Student: How does an antibody grip a site that mixes charged helical side chains with greasy patches and loop backbone? The target is the VRR-NUC domain-containing protein of Treponema primitia.

Its sequence is: MSNTPESKVLRACLKFLEDMGFYAWRNGVGAIQIRPGQFYRFGKPGSSDILGVLPGGKVLAVECKADKGRLSDIQKEFLKAVESLGGVVVVARSTKDIEKILCERGYLKTGILNFGE

The starting antibody Fv is: VH: DVQLQESGPSLVKPSQTLSLTCSVTGDSITSRLWSWIRKFPGNRLEYMGYVYPDGSAYYNPSLKSRISITRDTSKNQYYLDLNSVTTEDTATYYCANKALTYWGQGTLVTVSA VL: DIVLTQSPATLSVTPGNSVSLSCRASQSVNGRLHWYQQKSHESPRLLIKFAAILQSGIPSRFSGSGSGTDFTLSINSVETEDFGMYFCQQTDGNLRTFGGGTKLEIK

The two are predicted to dock like this:
Amino acid sequence: MSNTPESKVLRACLKFLEDMGFYAWRNGVGAIQIRPGQFYRFGKPGSSDILGVLPGGKVLAVECKADKGRLSDIQKEFLKAVESLGGVVVVARSTKDIEKILCERGYLKTGILNFGE
Amino acid sequence: DVQLQESGPSLVKPSQTLSLTCSVTGDSITSRLWSWIRKFPGNRLEYMGYVYPDGSAYYNPSLKSRISITRDTSKNQYYLDLNSVTTEDTATYYCANKALTYWGQGTLVTVSA
Amino acid sequence: DIVLTQSPATLSVTPGNSVSLSCRASQSVNGRLHWYQQKSHESPRLLIKFAAILQSGIPSRFSGSGSGTDFTLSINSVETEDFGMYFCQQTDGNLRTFGGGTKLEIK
Repeated sequence: MSNTPESKVLRACLKFLEDMGFYAWRNGVGAIQIRPGQFYRFGKPGSSDILGVLPGGKVLAVECKADKGRLSDIQKEFLKAVESLGGVVVVARSTKDIEKILCERGYLKTGILNFGE
Repeated sequence: DVQLQESGPSLVKPSQTLSLTCSVTGDSITSRLWSWIRKFPGNRLEYMGYVYPDGSAYYNPSLKSRISITRDTSKNQYYLDLNSVTTEDTATYYCANKALTYWGQGTLVTVSA
Repeated sequence: DIVLTQSPATLSVTPGNSVSLSCRASQSVNGRLHWYQQKSHESPRLLIKFAAILQSGIPSRFSGSGSGTDFTLSINSVETEDFGMYFCQQTDGNLRTFGGGTKLEIK
């Protein structure tokens, strides 16, 4: 796995979703060579780095970006499609972006910081 | 390849503070949420609380102001402090990630005069 | 807090027979119910996540079912290595809670 800033965000977000008790996984998009000059393509181009399923069967799509990373047009298209069909979408530069949206949508309780504050 | 190891005293006197250390290898403690769990002699499990990567902590209301979970990122360790213990705090204490997929081996702490 | 009630407290079974363990939640946990096994002198081991998802490396004789507030762990054809404690755990609330456990023991 590469050690780019975006891959670090991806790993942190996936661990966070796991820790908070959500069903989510890394979504792979790419191609592998099956023989010289022949490739098997997999995944949907533009689909988000992390996919999951929230209570009620709703899709969770998380596009991970480094601090200055920009969305491509096909990434924007994918997120818009998920959102228009009732899913929850996030462009995450840190785990706090995911936490905020999930709290706003009622999937996490408001006490995410502490009972003891 | 994440490993957790509890360390600390096995015997604590009533009214004292129970203090434990969890040493984490194979992952940075700032990359996950980390928790403490205990198992009482009757096999009852209690989720004690957990700490966020930024140091914010969440505690079981039954432990209220007696509990503190802190961390030292330079040592890759996090800690449990439980104040004013009684014999009812005798338990096996486990550290684990919040998802409970990685567990320490557990350490028995007996609270006795 | 979400209370999880496990029954029975103890279940005696002859190896080869099948069993079912119950976990009832005081409110809906939105499918976020997980099952752990703990053998003597070991740390708990995750068996099932999200009510029904069998974890990698766990034998297929284990299965989970249920929704809402009522959940079941089933063991088809119990083997001698299966004896020990079984706990359900929920992750829907801010504070995670465990059931009281079911002890599976040899008859």

Tutor: It must pair charges, cover nonpolar surface and satisfy the polar groups it buries. All structures and outcomes here are computed estimates, and none has been measured. Numbering runs sequentially along each chain, and each step is compared with the reference, the best design so far.

Student: Is isoleucine in place of both heavy-chain Tyr52 and light-chain Leu95 expected to increase affinity?

Tutor: No, a large decrease is expected. Tyr52 leans against target Glu99 and hydrogen-bonds to it; isoleucine has no hydroxyl and keeps no steady contact. The pose shifts, and although light-chain Ile95 reaches target Phe115, heavy-chain Ala99 loses its backbone bond to target Asp19.

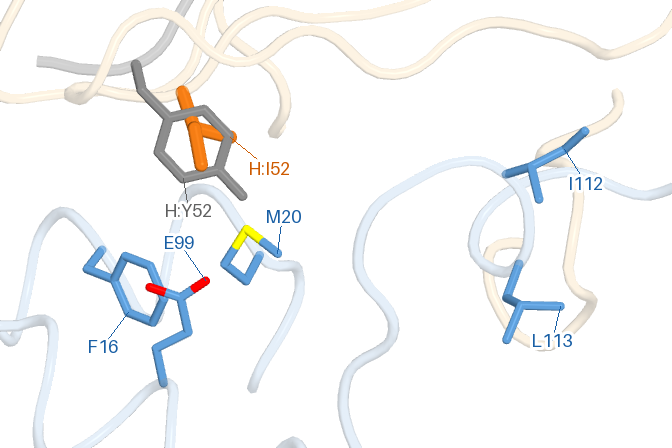
Isoleucine in place of heavy-chain Tyr52 near target Met20 and Glu99, with the old side chain gray, the new orange and target residues blue. These views use one predicted model apiece and draw its polar contacts as dashes; a bond that most other predictions lack is treated as absent in the text.

Student: Would leucine in place of heavy-chain Ala57, with aspartate in place of heavy-chain Tyr59, bind less well than the reference?

Tutor: Yes, far less well in the prediction, with no reliable placement. Ala57 bonds to target Asn114 through its backbone, and Tyr59 has no steady contact, so the contacts leave this loss unexplained.

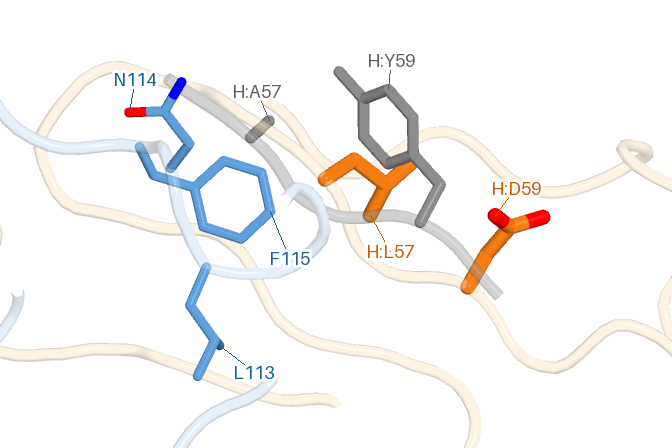
Leucine and aspartate in place of heavy-chain Ala57 and Tyr59, with target Leu113, Asn114 and Phe115.

Student: How would you classify asparagine in place of heavy-chain Tyr52, with glycine in place of light-chain Phe50?

Tutor: As strongly affinity-reducing in the model, which cannot settle on a pose. Two rings go at once: Tyr52 at target Glu99, and Phe50, which covers target Gly21, Phe22 and Tyr23. Either loss could matter.

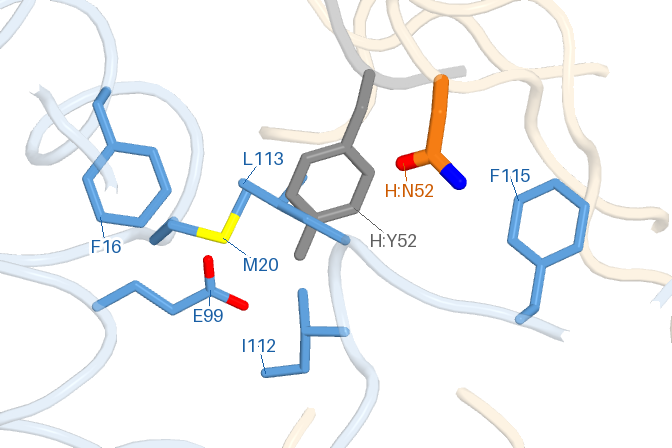
Asparagine in place of heavy-chain Tyr52, with target Phe16, Met20 and Glu99.

Student: Should methionine in place of heavy-chain Tyr59 and tyrosine in place of heavy-chain Lys98 raise affinity?

Tutor: No, a steep fall is predicted, and the docking is uncertain. Lys98, in CDR-H3, lies against target Asp19 and Met20. A rigid ring may not fit there, though the other mutation could contribute.

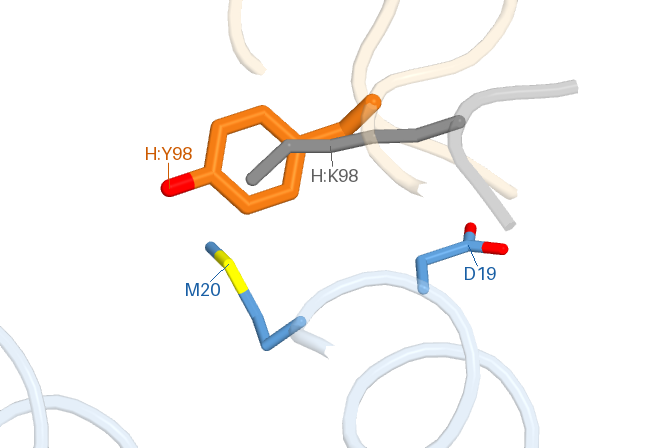
Tyrosine in place of heavy-chain Lys98, beside target Asp19 and Met20.

Student: Would tyrosine in place of heavy-chain Arg32, with histidine in place of heavy-chain Tyr52, weaken binding?

Tutor: Yes, greatly, by prediction, and no dependable pose emerges. Arg32, in CDR-H1, forms salt bridges with target Glu18 and Asp19, which neutral tyrosine cannot do. Histidine may also fall short of target Glu99.

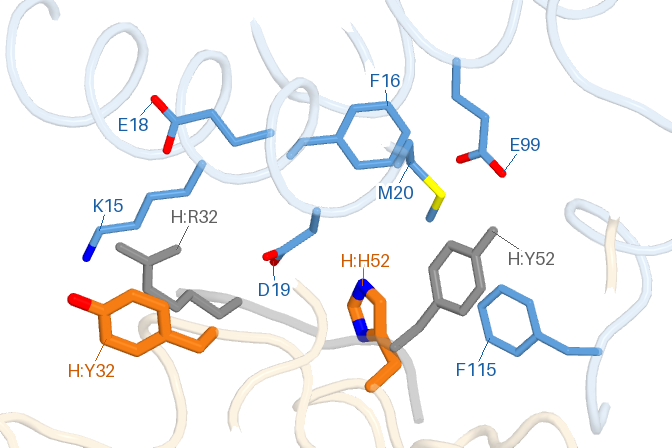
Tyrosine and histidine in place of heavy-chain Arg32 and Tyr52, with target Glu18, Asp19 and Glu99.

Student: How does tyrosine in place of heavy-chain Ser31 rate, together with threonine in place of light-chain Asn94?

Tutor: It is predicted to enhance affinity, and becomes the reference. Ser31's hydrogen bond to target Lys15 gives way to a ring that rests on target Arg11 and Ala12 and bonds to Arg11. Thr94 only grazes target Lys109, which asparagine lay against. Heavy-chain Asn97 also gains a bond to target Asp19, so the credit is hard to assign.

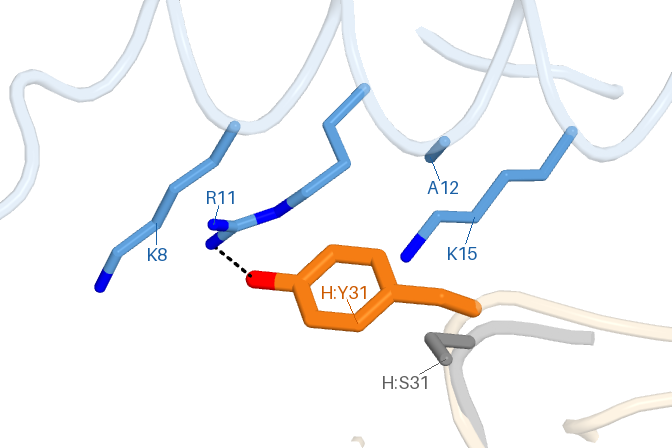
Tyrosine in place of heavy-chain Ser31, with target Arg11, Ala12 and Lys15.

Student: Is an increase expected from asparagine in place of light-chain Thr91 and glutamine in place of light-chain Thr94?

Tutor: Yes, an increase is expected, and both are carried forward. Thr91 only brushes target Met20 and Gly21, whereas asparagine hydrogen-bonds to their backbone. Gln94 settles against target Lys109. The longer reach of these amides plausibly helps.

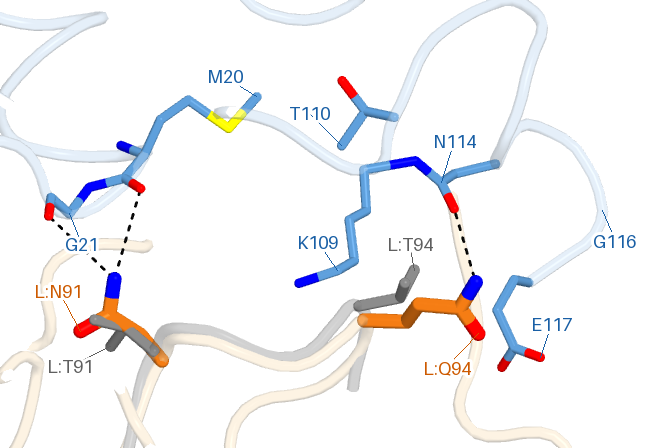
Asparagine and glutamine in place of light-chain Thr91 and Thr94, with target Met20, Gly21 and Lys109.

Student: Would histidine in place of heavy-chain Leu33 and asparagine in place of heavy-chain Tyr52 bind less well?

Tutor: Yes, much less well, as modelled. His33 keeps leucine's contacts with target Phe16 and Asp19, adding Met20 and another bond to Asp19. But Asn52 loses tyrosine's hold on target Met20 and Glu99, and heavy-chain Tyr31 leaves target Arg11 and Ala12. Local gains need not improve the whole.

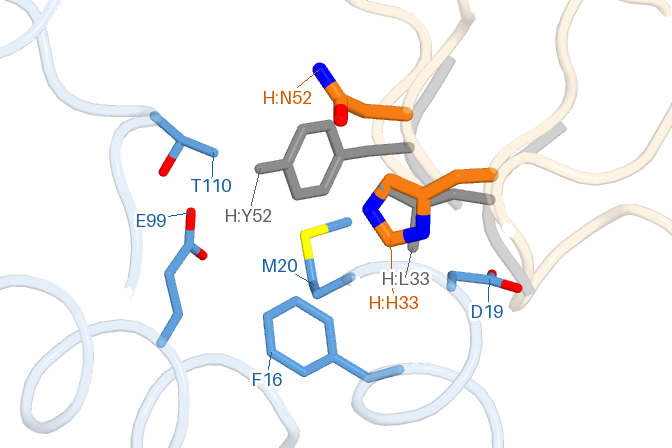
Histidine and asparagine in place of heavy-chain Leu33 and Tyr52, with target Phe16, Asp19, Met20 and Glu99.

Student: How would you class arginine in place of heavy-chain Tyr50, with isoleucine in place of light-chain Phe50?

Tutor: As sharply affinity-reducing in the prediction, with no trustworthy pose. Tyr50 only skims target Thr110, and arginine brings a charge there. Branched isoleucine may cover target Gly21, Phe22 and Tyr23 less well than a flat ring.

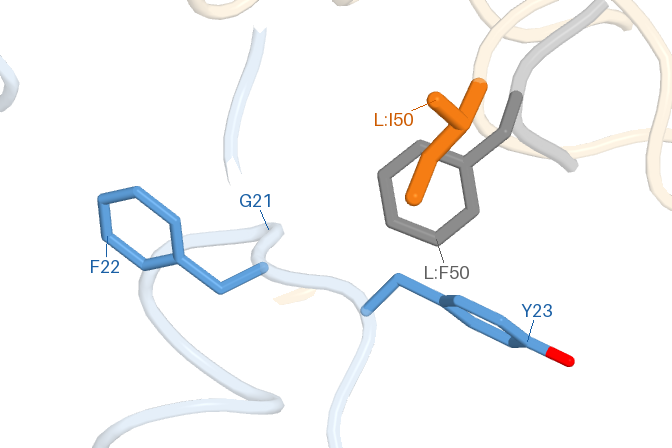
Isoleucine in place of light-chain Phe50, beside target Gly21, Phe22 and Tyr23.

Student: Should serine in place of both heavy-chain Tyr31 and light-chain Asn91 increase affinity?

Tutor: No, a decrease is expected. Ser31 regains the bond to target Lys15 but gives up the ring's contacts with target Lys8, Arg11 and Ala12. Ser91 seems too short for the backbone bonds to target Met20 and Gly21. Heavy-chain Arg32 also loses its salt bridge to target Asp19.

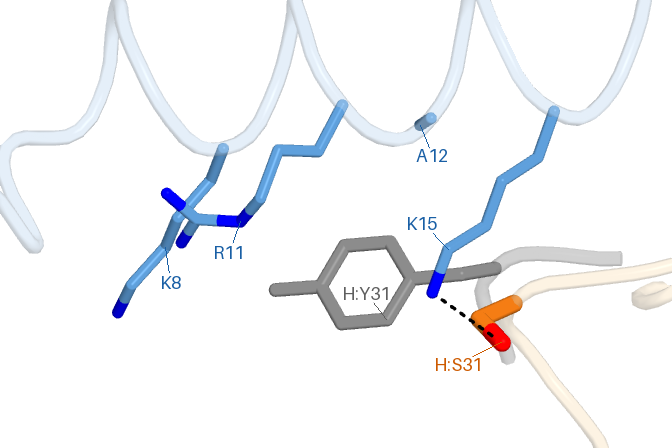
Serine in place of heavy-chain Tyr31, with target Lys8, Arg11, Ala12 and Lys15.

Student: Would serine in place of heavy-chain Tyr31, with phenylalanine in place of heavy-chain Leu33, bind less well?

Tutor: Yes, weaker binding is predicted. Ser31 makes the same trade. Phe33 keeps leucine's contacts and adds target Met20, but the pose shifts and heavy-chain Tyr52 lets go of target Met20 and Glu99. The bulkier ring may crowd that area.

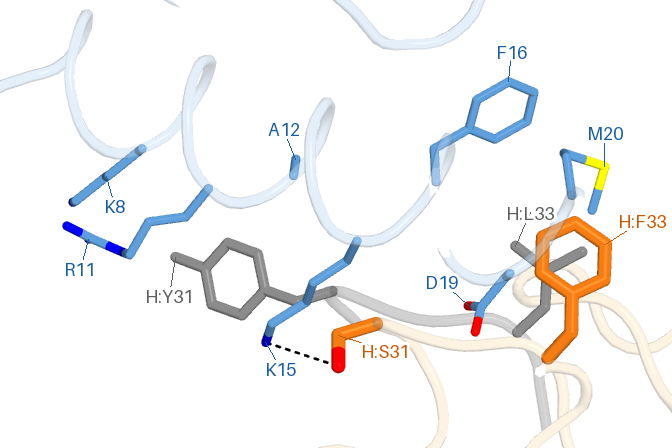
Serine and phenylalanine in place of heavy-chain Tyr31 and Leu33, with target Lys15, Phe16, Asp19 and Met20.

Student: Where does tryptophan in place of heavy-chain Asp27 fall, together with asparagine in place of heavy-chain Arg32?

Tutor: It is predicted to reduce affinity greatly, and its placement is unresolved. Asp27 pairs with target Lys15, and Arg32 with target Glu18 and Asp19. Neutral replacements can make none of those salt bridges.

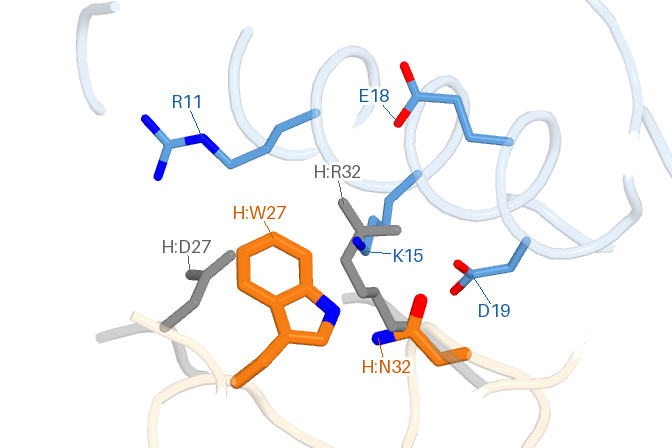
Tryptophan and asparagine in place of heavy-chain Asp27 and Arg32, with target Lys15, Glu18 and Asp19.

Student: Is phenylalanine in place of heavy-chain Lys98, with asparagine in place of light-chain Gln94, expected to help?

Tutor: No, a large drop is expected, without a credible pose. Asparagine lay against target Lys109 in the starting design, much as glutamine does, so suspicion falls on another ring beside target Asp19 and Met20.

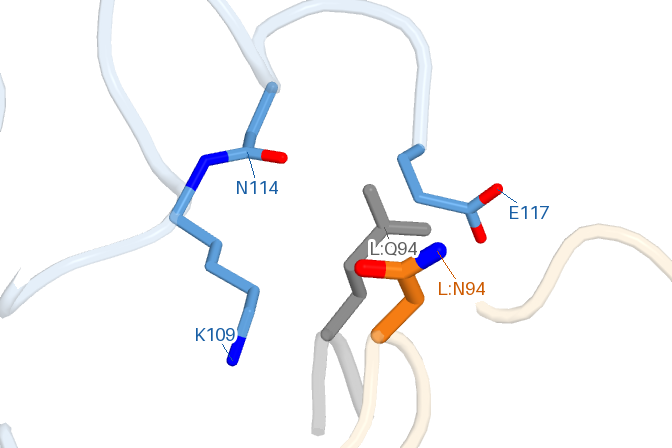
Asparagine in place of light-chain Gln94, laid onto the earlier design's pose, with target Lys109, Asn114 and Glu117.

Student: Would glycine in place of heavy-chain Asn97 and glutamine in place of light-chain Arg32 weaken binding?

Tutor: Yes, severely, in the model. Glycine loses the bond to target Asp19. This arginine bonds to the backbone of target Gly21 and Tyr107 and rests on Phe22, whereas glutamine makes only glancing contact. The pose moves, breaking heavy-chain Asp27's salt bridge to target Lys15.

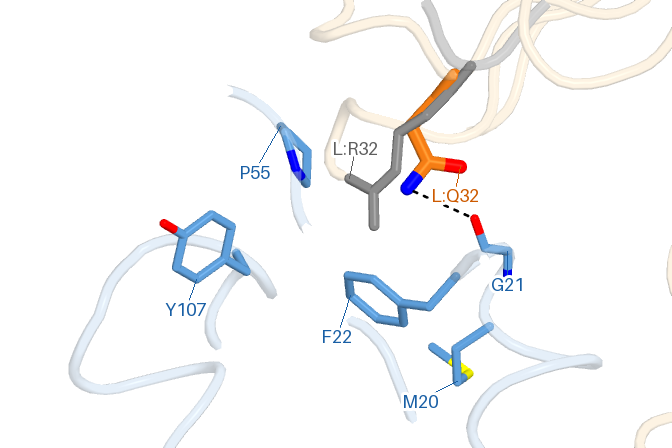
Glutamine in place of light-chain Arg32, with target Gly21, Phe22 and Tyr107.

Student: How would you classify aspartate in place of heavy-chain Tyr31, with leucine in place of heavy-chain Ala99?

Tutor: As strongly affinity-reducing by computation, with the pose in doubt. Aspartate removes the ring from target Lys8, Arg11 and Ala12, though its charge might suit those basic neighbours. Ala99 sits against target Asp19 and bonds to it through the backbone, perhaps leaving no room for leucine.

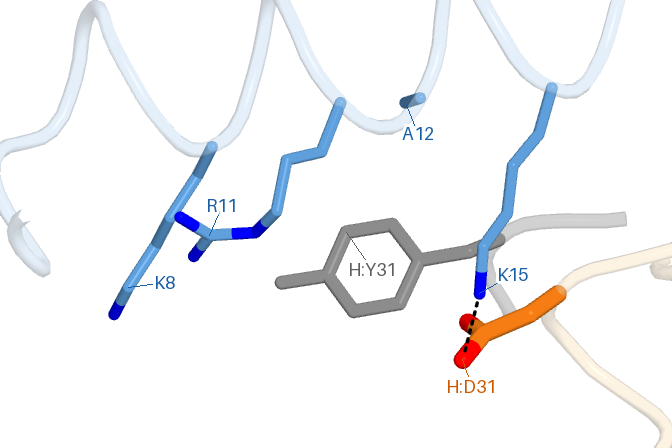
Aspartate in place of heavy-chain Tyr31, with target Lys8, Arg11, Ala12 and Lys15.

Student: Should serine in place of heavy-chain Tyr31 and methionine in place of heavy-chain Lys98 raise affinity?

Tutor: Yes, a rise is predicted, and this becomes the reference. Ser31 again swaps the ring's contacts for a bond to target Lys15. Met98 lies against target Asp19 and Met20 as lysine did, and heavy-chain Ala99 regains target Glu18, though heavy-chain Asn97 and light-chain Asn91 each lose a bond. Since Ser31 also appeared in weaker variants, methionine is the likelier cause: it may fill lysine's space without burying a charge.

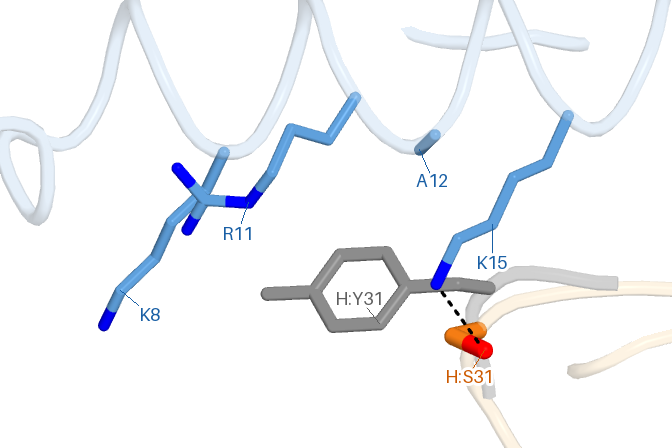
Serine in place of heavy-chain Tyr31, beside target Lys8, Arg11, Ala12 and Lys15.

Student: Would glutamate in place of heavy-chain Arg32, with asparagine in place of light-chain Asp92, bind less well?

Tutor: Yes, far less well by prediction, and no convincing arrangement appears. Glutamate would put a negative charge where arginine pairs with target Glu18 and Asp19, and asparagine cannot keep Asp92's salt bridge to target Lys109.

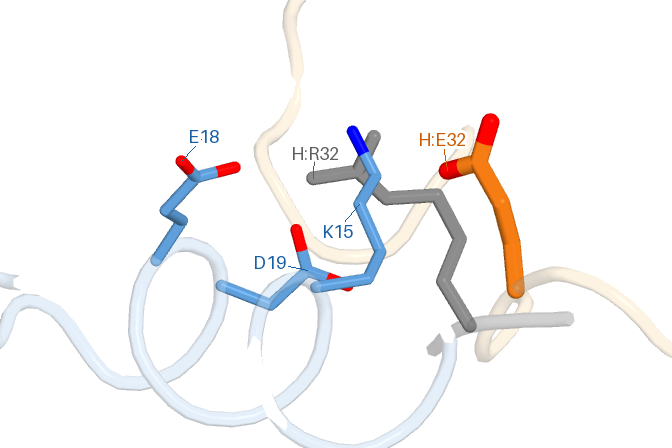
Glutamate in place of heavy-chain Arg32, with target Lys15, Glu18 and Asp19.

Student: How does threonine in place of heavy-chain Tyr58 rate, with histidine in place of heavy-chain Asn97?

Tutor: As neutral in the prediction, so the reference stays. Thr58 touches target Leu113 where tyrosine touched Asn114, and His97, like asparagine in this reference, only grazes target Asp19.

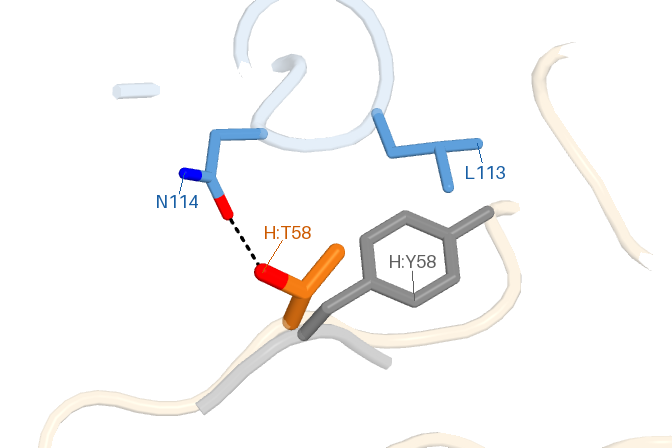
Threonine in place of heavy-chain Tyr58, with target Leu113 and Asn114.

Student: Which design is best overall?

Tutor: The one with methionine in place of heavy-chain Lys98, asparagine in place of light-chain Thr91 and glutamine in place of light-chain Asn94. It is predicted to bind far better than the start, with a confidently modelled interface.

Its sequence is: VH: DVQLQESGPSLVKPSQTLSLTCSVTGDSITSRLWSWIRKFPGNRLEYMGYVYPDGSAYYNPSLKSRISITRDTSKNQYYLDLNSVTTEDTATYYCANMALTYWGQGTLVTVSA VL: DIVLTQSPATLSVTPGNSVSLSCRASQSVNGRLHWYQQKSHESPRLLIKFAAILQSGIPSRFSGSGSGTDFTLSINSVETEDFGMYFCQQNDGQLRTFGGGTKLEIK

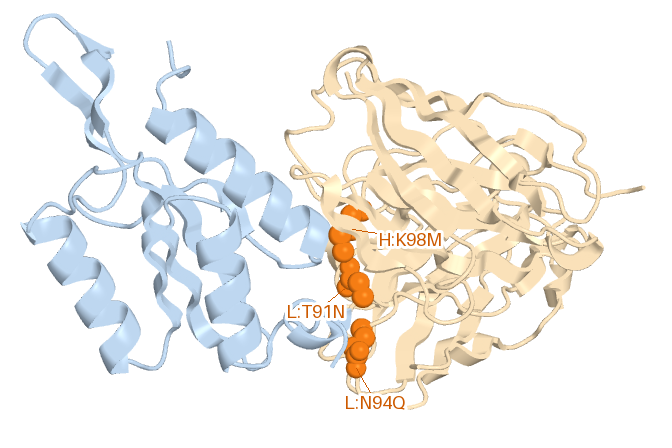
The whole final complex, with the target pale blue, the binder pale orange and side chains that differ from the start as orange spheres.

Student: What does this target want from a binder?

Tutor: The predictions favor complementary charges: heavy-chain Asp27 at target Lys15, heavy-chain Arg32 at target Glu18 and Asp19, and light-chain Asp92 at target Lys109. Around target Asp19 and Met20, they favor heavy-chain leucine at 33, flexible methionine at 98 and small alanine at 99. Rings suit heavy-chain Tyr52, whose hydroxyl meets target Glu99, and light-chain Phe50, over target Phe22 and Tyr23. Light-chain Arg32 and Arg96 bond to the target's backbone, and amides suit light-chain 91 and 94, while heavy-chain 31 and 58 appear more tolerant.

The predictions disfavor removing those charges, replacing those rings, or putting aromatic bulk at heavy-chain 33 or 98. Because the mutations come in pairs, each single-position preference remains an inference.